A tyrosine on a strand of the TfoX N-terminal domain-containing protein marks the site considered here, where three side chains from one helix of a 90-residue minibinder converge on it. Around it lie methionines, lysines and arginines, spread over strands and loops. All structures and outcomes described here are computed by a predictive model, and none has been measured experimentally.

Target sequence: MTSAQKAYIELYRSIIDHVEGIELKGKTMPYTSVNGRMFSQLNKDGEIGIRLSEVEMQKFFSKFPDSKPFKSYGATLKGYVLIPEEMLADPALIGEYLAMSYQHVLTLEPK

Starting binder sequence: MTPEELRRQLLDRHDSLPDDKADAEAYIAHLIATLLLEAEDDGFLSRTFYRVVLGFYTANGYSVRTVNKIYRRALRLFRELLREERREAQ

Modelled complex:
Amino acid sequence: MTSAQKAYIELYRSIIDHVEGIELKGKTMPYTSVNGRMFSQLNKDGEIGIRLSEVEMQKFFSKFPDSKPFKSYGATLKGYVLIPEEMLADPALIGEYLAMSYQHVLTLEPK
Amino acid sequence: MTPEELRRQLLDRHDSLPDDKADAEAYIAHLIATLLLEAEDDGFLSRTFYRVVLGFYTANGYSVRTVNKIYRRALRLFRELLREERREAQ
């Protein structure tokens, strides 16, 4: 594990720690899930993707124009926004979006 | 890692697959490669790993032929990831 990869994981863990009831899963590609449904992921490039409802995703893109659909493993993950670099200095704000994502996924049927 | 834990990780990530078939297959190949790397660290048996992967995706609409194609791609990616890990450790 490189120094950069360690830093990415530590930041992602700090964001997760802002949200009660969720935990870091995975080792080489960390993620969060609930009821059999992933809702955030740290990709191999150290980028964070968060699953939002369609309405919240469009609002996110309007508010953060440097964001775009999140890619992982070369593919666009359906419903995921890329956390833009400008937000990385504010893990509490990212945590608010992660909490929103968690609550959204809780409304879906468990798998 | 146990076979049940592997299946759960496949399930957790299956909900997020891209709609495009080629993108979905690429995503699955990379996921399997990442999970192979984790399984090697835990001493997981490679035959058991393959059987869990095959069983999961065939239960989810993939033919055996398609799963094997994805798996071969995943093995190439796994070798690349392992090589990168060894270079970074030096």

The tyrosine is the target's Y31. The binder's first helix crosses it and the neighbouring strands, while the second helix meets the target loops around T28 and Y73. Each design is made from the running best, initially the starting binder, and its replacements are carried forward only if the modelled interface improves.

## Design 1: D12Q

D12Q replaces a first-helix aspartate that hydrogen bonds to the target's Y31 and S33, rests against G36 and pairs its backbone with that of M38. The modelled interface deteriorates. Glutamine keeps these hydrogen bonds but no longer packs against S33, and binder S16 trades its bond to target Y80 for a backbone bond with K78. The shorter, charged aspartate probably fits this spot more exactly.

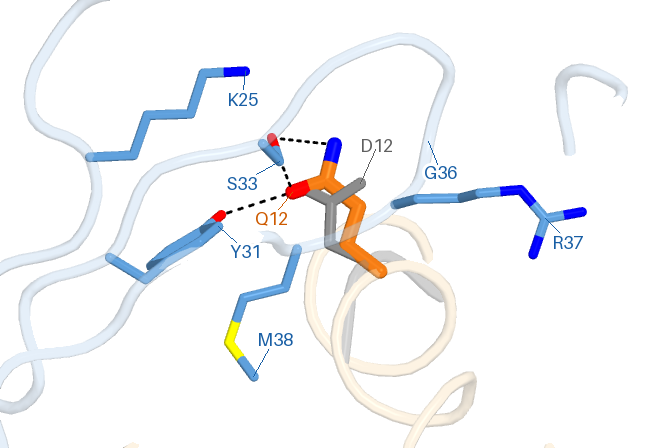
D12Q, with the old side chain in gray, the new one in orange and target residues, including Y31, S33 and M38, in blue. In every panel, a dashed line is a polar contact in that particular model; the text counts only contacts that most of the models share.

## Design 2: D15K

One turn along, binder D15 forms salt bridges with the target's R37 and R51 and lies against K111. D15K reverses its charge, and the modelled interface deteriorates sharply. The binder can no longer be placed reliably, so its new contacts are unknown. Repulsion between lysine and this basic cluster is the likely cause.

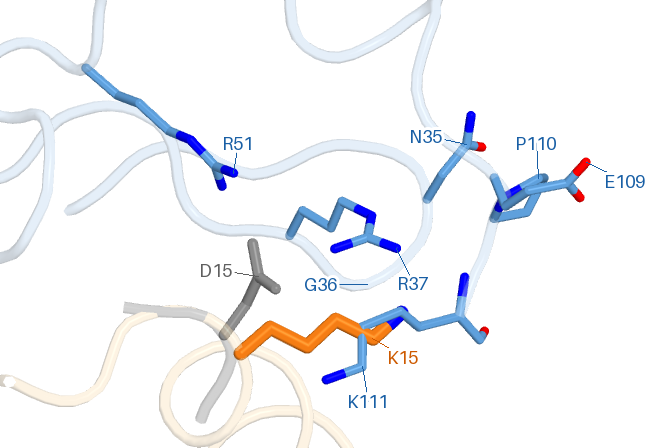
D15K laid onto the earlier design's pose, near target R37, R51 and K111.

## Design 3: L17F

L17F enlarges a binder loop residue that only grazes the target's K78. The modelled interface is essentially unchanged. Phenylalanine remains just as peripheral, and although nearby hydrogen bonds rearrange, the ring appears to have no target surface to cover.

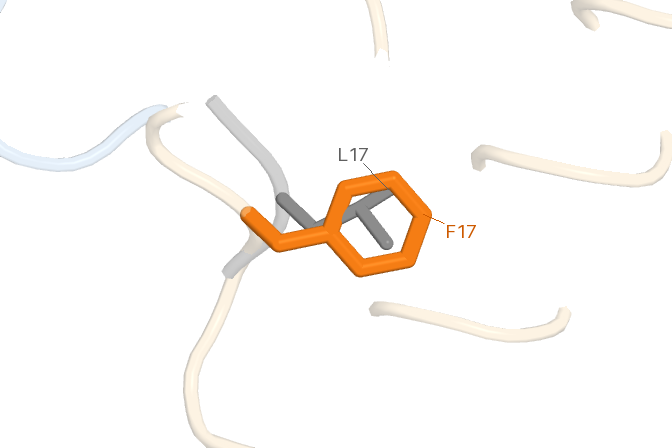
L17F, with no target residue close enough to be drawn.

## Design 4: D42N

In the binder's second helix, D42N neutralizes an aspartate paired with the target's K27. This makes little difference to the modelled interface. Asparagine finds no lasting partner, which suggests that the salt bridge contributes little, as is common for ion pairs exposed to water.

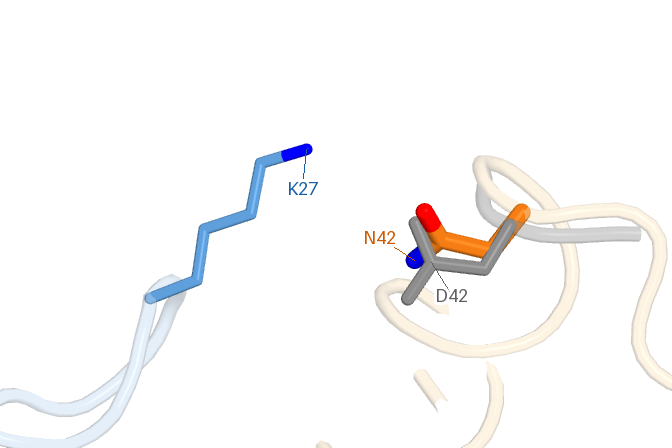
D42N beside target K27.

## Design 5: E88R

E88R reverses a charge in the binder's fourth helix, where glutamate brushes the target's T2. The modelled interface holds level. Arginine makes an equally faint contact with target Q5, so the position is probably too marginal for its charge to matter.

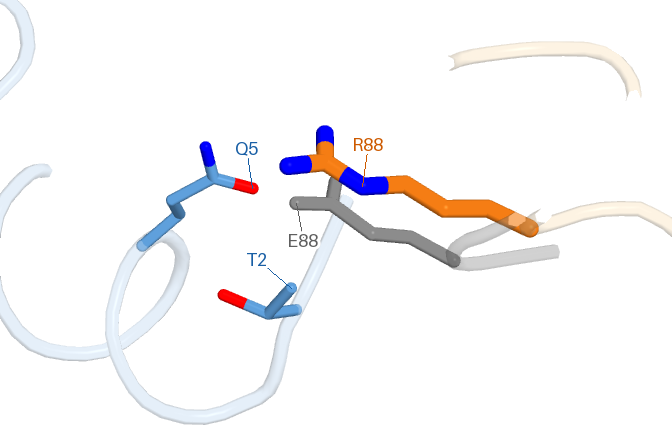
E88R near target T2 and Q5.

## Design 6: D12Y

D12Y puts an aromatic ring in place of the binder aspartate that hydrogen bonds to target Y31 and S33. A large deterioration of the modelled interface follows. Tyrosine preserves the local packing and the backbone bond with target M38, but loses the bonds to Y31 and S33. Binder L11, D15 and S16 also lose contacts, suggesting that the ring disturbs the seating of the helix.

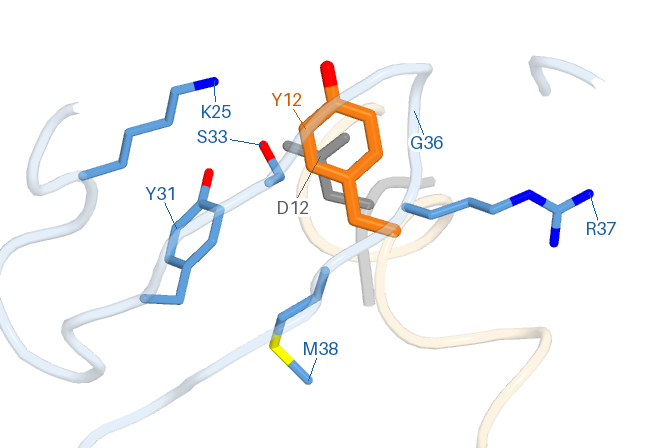
D12Y among target Y31, S33, G36 and M38.

## Design 7: E38Q

Binder E38, in the second helix, hydrogen bonds to the backbone of target K27 and T28 and to the T28 side chain. With the replacement E38Q, the modelled interface deteriorates. Glutamine retains only packing against K27. A side chain this long may be a poor fit beside the loop once no hydrogen bonds hold it in place.

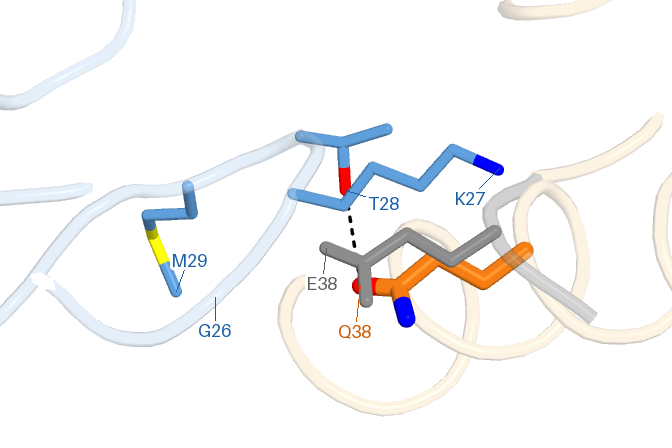
E38Q beside the target loop from G26 to M29.

## Design 8: Q9W

Q9W introduces tryptophan where a glutamine of the binder's first helix rests on target Y31. The modelled interface deteriorates greatly. Tryptophan hardly meets the tyrosine, and binder E38 loses a hydrogen bond to target T28. Aromatic rings pack well only in a suitable geometry, which this position apparently does not offer.

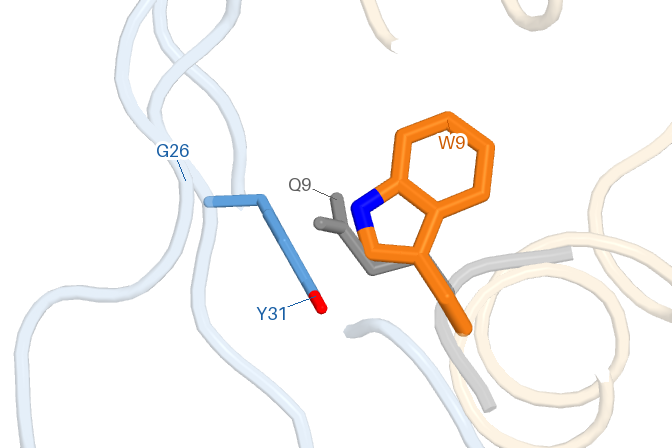
Q9W near target G26 and Y31.

## Design 9: E38D

E38D shortens the binder glutamate that grips target K27 and T28, keeping its charge. The modelled interface improves, and this design becomes the running best. Aspartate gives up the bond to the K27 backbone but still packs against that residue and bonds to both the backbone and side chain of T28. Elsewhere, binder D15 gains a salt bridge with target K111. A shorter side chain plausibly suits the gap and has less freedom to lose on binding.

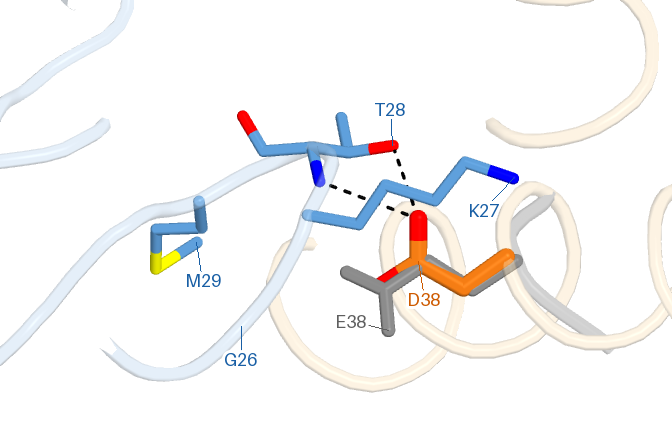
E38D beside target K27 and T28.

## Design 10: D15W

D15W removes the binder carboxylate that now pairs with target R37, R51 and K111. The modelled interface stays about the same. Tryptophan lies against K111, and binder R13 gains contact with target M38. Packing may offset the lost salt bridges, or they may be worth little. Either way, losing the negative charge is tolerated far better than reversing it.

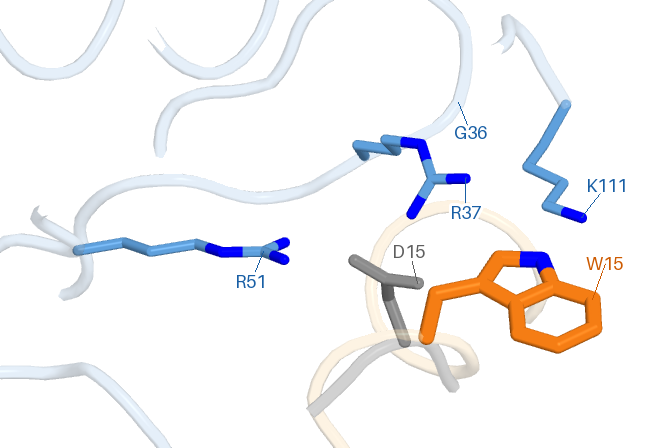
D15W among target R37, R51 and K111.

## Design 11: Q9Y, D12I and D19E

Q9Y and D12I alter two binder residues touching target Y31, while D19E lengthens a loop aspartate paired with target K78. Together they make the modelled interface deteriorate severely. The new tyrosine still contacts Y31 and the glutamate keeps the salt bridge, but isoleucine loses the hydrogen bonds to target Y31, S33 and M38. Earlier results make D12I a likely contributor, although a ring at position 9 may share the blame.

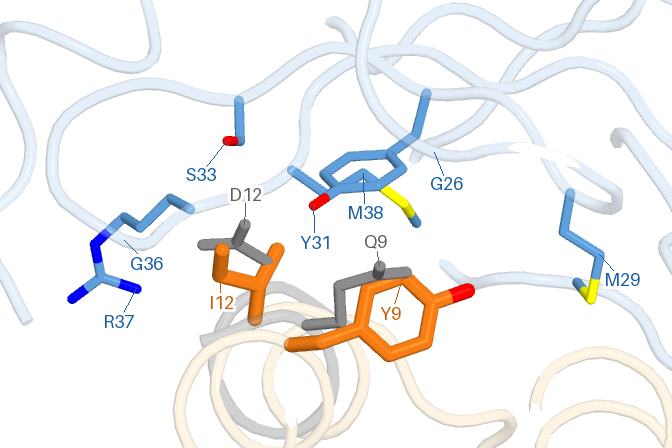
D12I and Q9Y near target Y31, S33 and M38.

## Design 12: Q9S, D15G and L17G

Three binder side chains shrink: Q9S at the contact with target Y31, D15G at the basic cluster and L17G at the fringe of target K78. No clear change in the modelled interface results. Serine only skims Y31, glycine 15 has no stable contact, and glycine 17 grazes target T76 and L77. New backbone hydrogen bonds from binder L11 and H14 to target K111 may compensate. The salt bridges at position 15 again look dispensable.

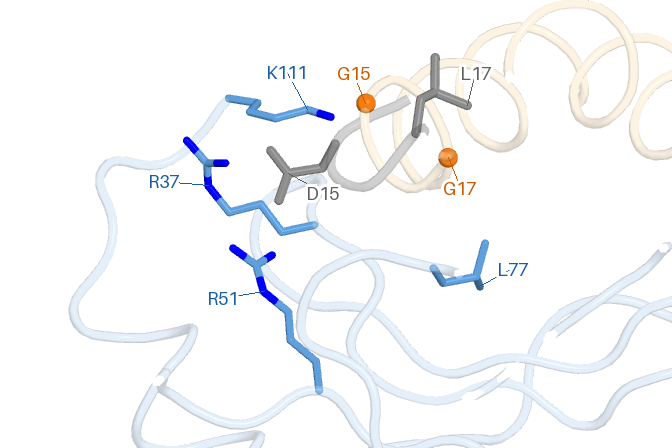
D15G and L17G near target R37, R51, L77 and K111.

## Design 13: S16W, D19Y and Y27S

S16W and D19Y enlarge binder residues that meet target Y80 and K78. Y27S removes a second-helix ring that lies across target S72, A75 and L77 and hydrogen bonds to Q41. The modelled interface deteriorates markedly. Tryptophan now contacts target M38 and L77, tyrosine replaces the K78 salt bridge with a hydrogen bond, and serine scarcely reaches A75. Loss of the ring's broad contact is a plausible cause, but it cannot be separated from the other replacements.

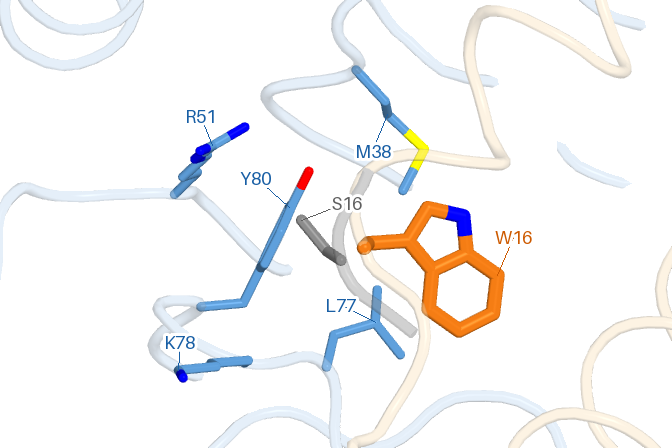
S16W among target M38, L77, K78 and Y80.

## Design 14: L11T, D23Q and D41E

L11T changes a first-helix leucine lying against target K111, while D23Q and D41E change second-helix residues that lightly touch target A75 and K27, respectively. The modelled interface improves, and all three replacements enter the running best. Threonine keeps the K111 contact and adds a backbone hydrogen bond to it. Glutamine packs against A75 and bonds to the backbone of target T76, whereas glutamate stays peripheral. The longer reach at position 23 may help, though no replacement is tested alone.

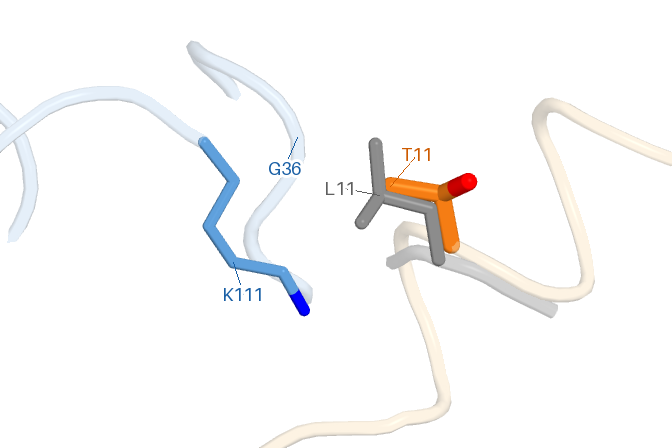
L11T near target G36 and K111.

## Design 15: R13H

R13H replaces a first-helix arginine that contacts target M29 and Y31 and hydrogen bonds to the M29 backbone. The result is an improved modelled interface and a new running best. Histidine forgoes that bond but packs against target M29, Y31 and M38 together, and binder S16 regains its bond to target Y80. A compact ring probably suits this methionine and tyrosine surface better than a long, charged chain.

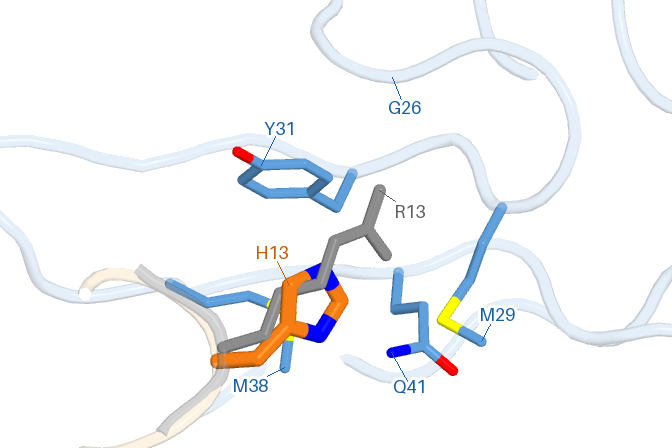
R13H among target M29, Y31 and M38.

## Design 16: L31H

In the binder's second helix, L31H places a polar ring where leucine touches target M29. The modelled interface neither improves nor deteriorates appreciably. Histidine makes the same contact, suggesting that the flexible methionine accommodates either shape.

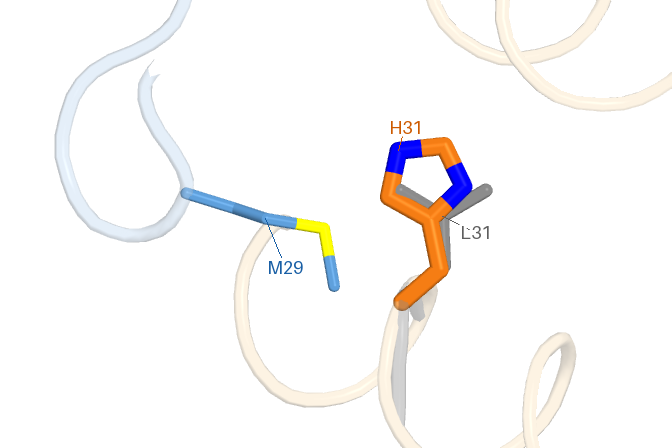
L31H beside target M29.

## Design 17: D38T

D38T removes the binder carboxylate that hydrogen bonds to target T28 and rests against K27. The modelled interface remains much as it was. Threonine keeps only the K27 packing, while binder Y27 gains contact with target M29 and a few other contacts lapse. The contacts do not explain this tolerance, but set beside E38Q it suggests that shortness may count for more than charge.

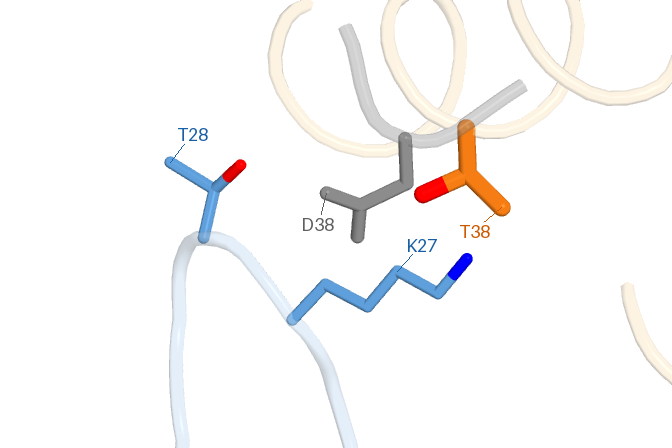
D38T beside target K27 and T28.

## Design 18: S16P

At the end of the binder's first helix, S16P replaces a serine that touches and hydrogen bonds to target Y80. The modelled interface is left about even. Proline packs against target M38, L77 and Y80 and makes a backbone hydrogen bond with K78. These contacts plausibly make up for the missing hydroxyl.

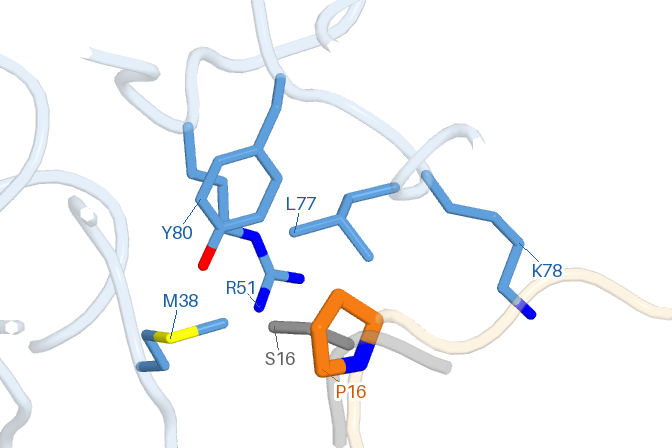
S16P among target M38, L77, K78 and Y80.

## What the target favors

The best design overall is design 15, which carries L11T, R13H, D23Q, E38D and D41E. Its modelled interface is greatly improved over the start and is predicted with confidence.

Final binder sequence: MTPEELRRQLTDHHDSLPDDKAQAEAYIAHLIATLLLDAEEDGFLSRTFYRVVLGFYTANGYSVRTVNKIYRRALRLFRELLREERREAQ

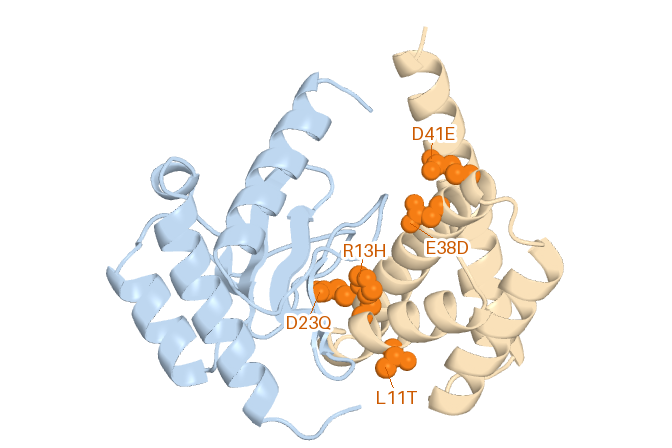
The final complex, with the target in pale blue, the binder in pale orange and side chains that differ from the start as orange spheres.

The predictions favor a first helix fitted closely to the target's Y31 strand. Binder position 12 does best as aspartate, hydrogen bonded to target Y31 and S33, and position 13 as histidine, packed among target M29, Y31 and M38. Glutamine suits position 9. Larger side chains at 12 and aromatic rings at 9 appear only in designs that deteriorate.

On the second helix, the predictions favor a short side chain at position 38, with aspartate bonding to target T28 and threonine doing about as well. Binder Y27 and Q23 cover the target loop from S72 to L77 and are reasonable to keep, although the evidence for both comes from combined replacements.

Binder position 15 accepts aspartate, tryptophan or, in combination, glycine, but a positive charge facing target R37, R51 and K111 is best avoided. Position 16 takes serine or proline, and positions 17, 31, 42 and 88 tolerate the replacements tried. Across this site, predicted binding appears to depend more on compact, well-fitted side chains than on added bulk or the number of salt bridges.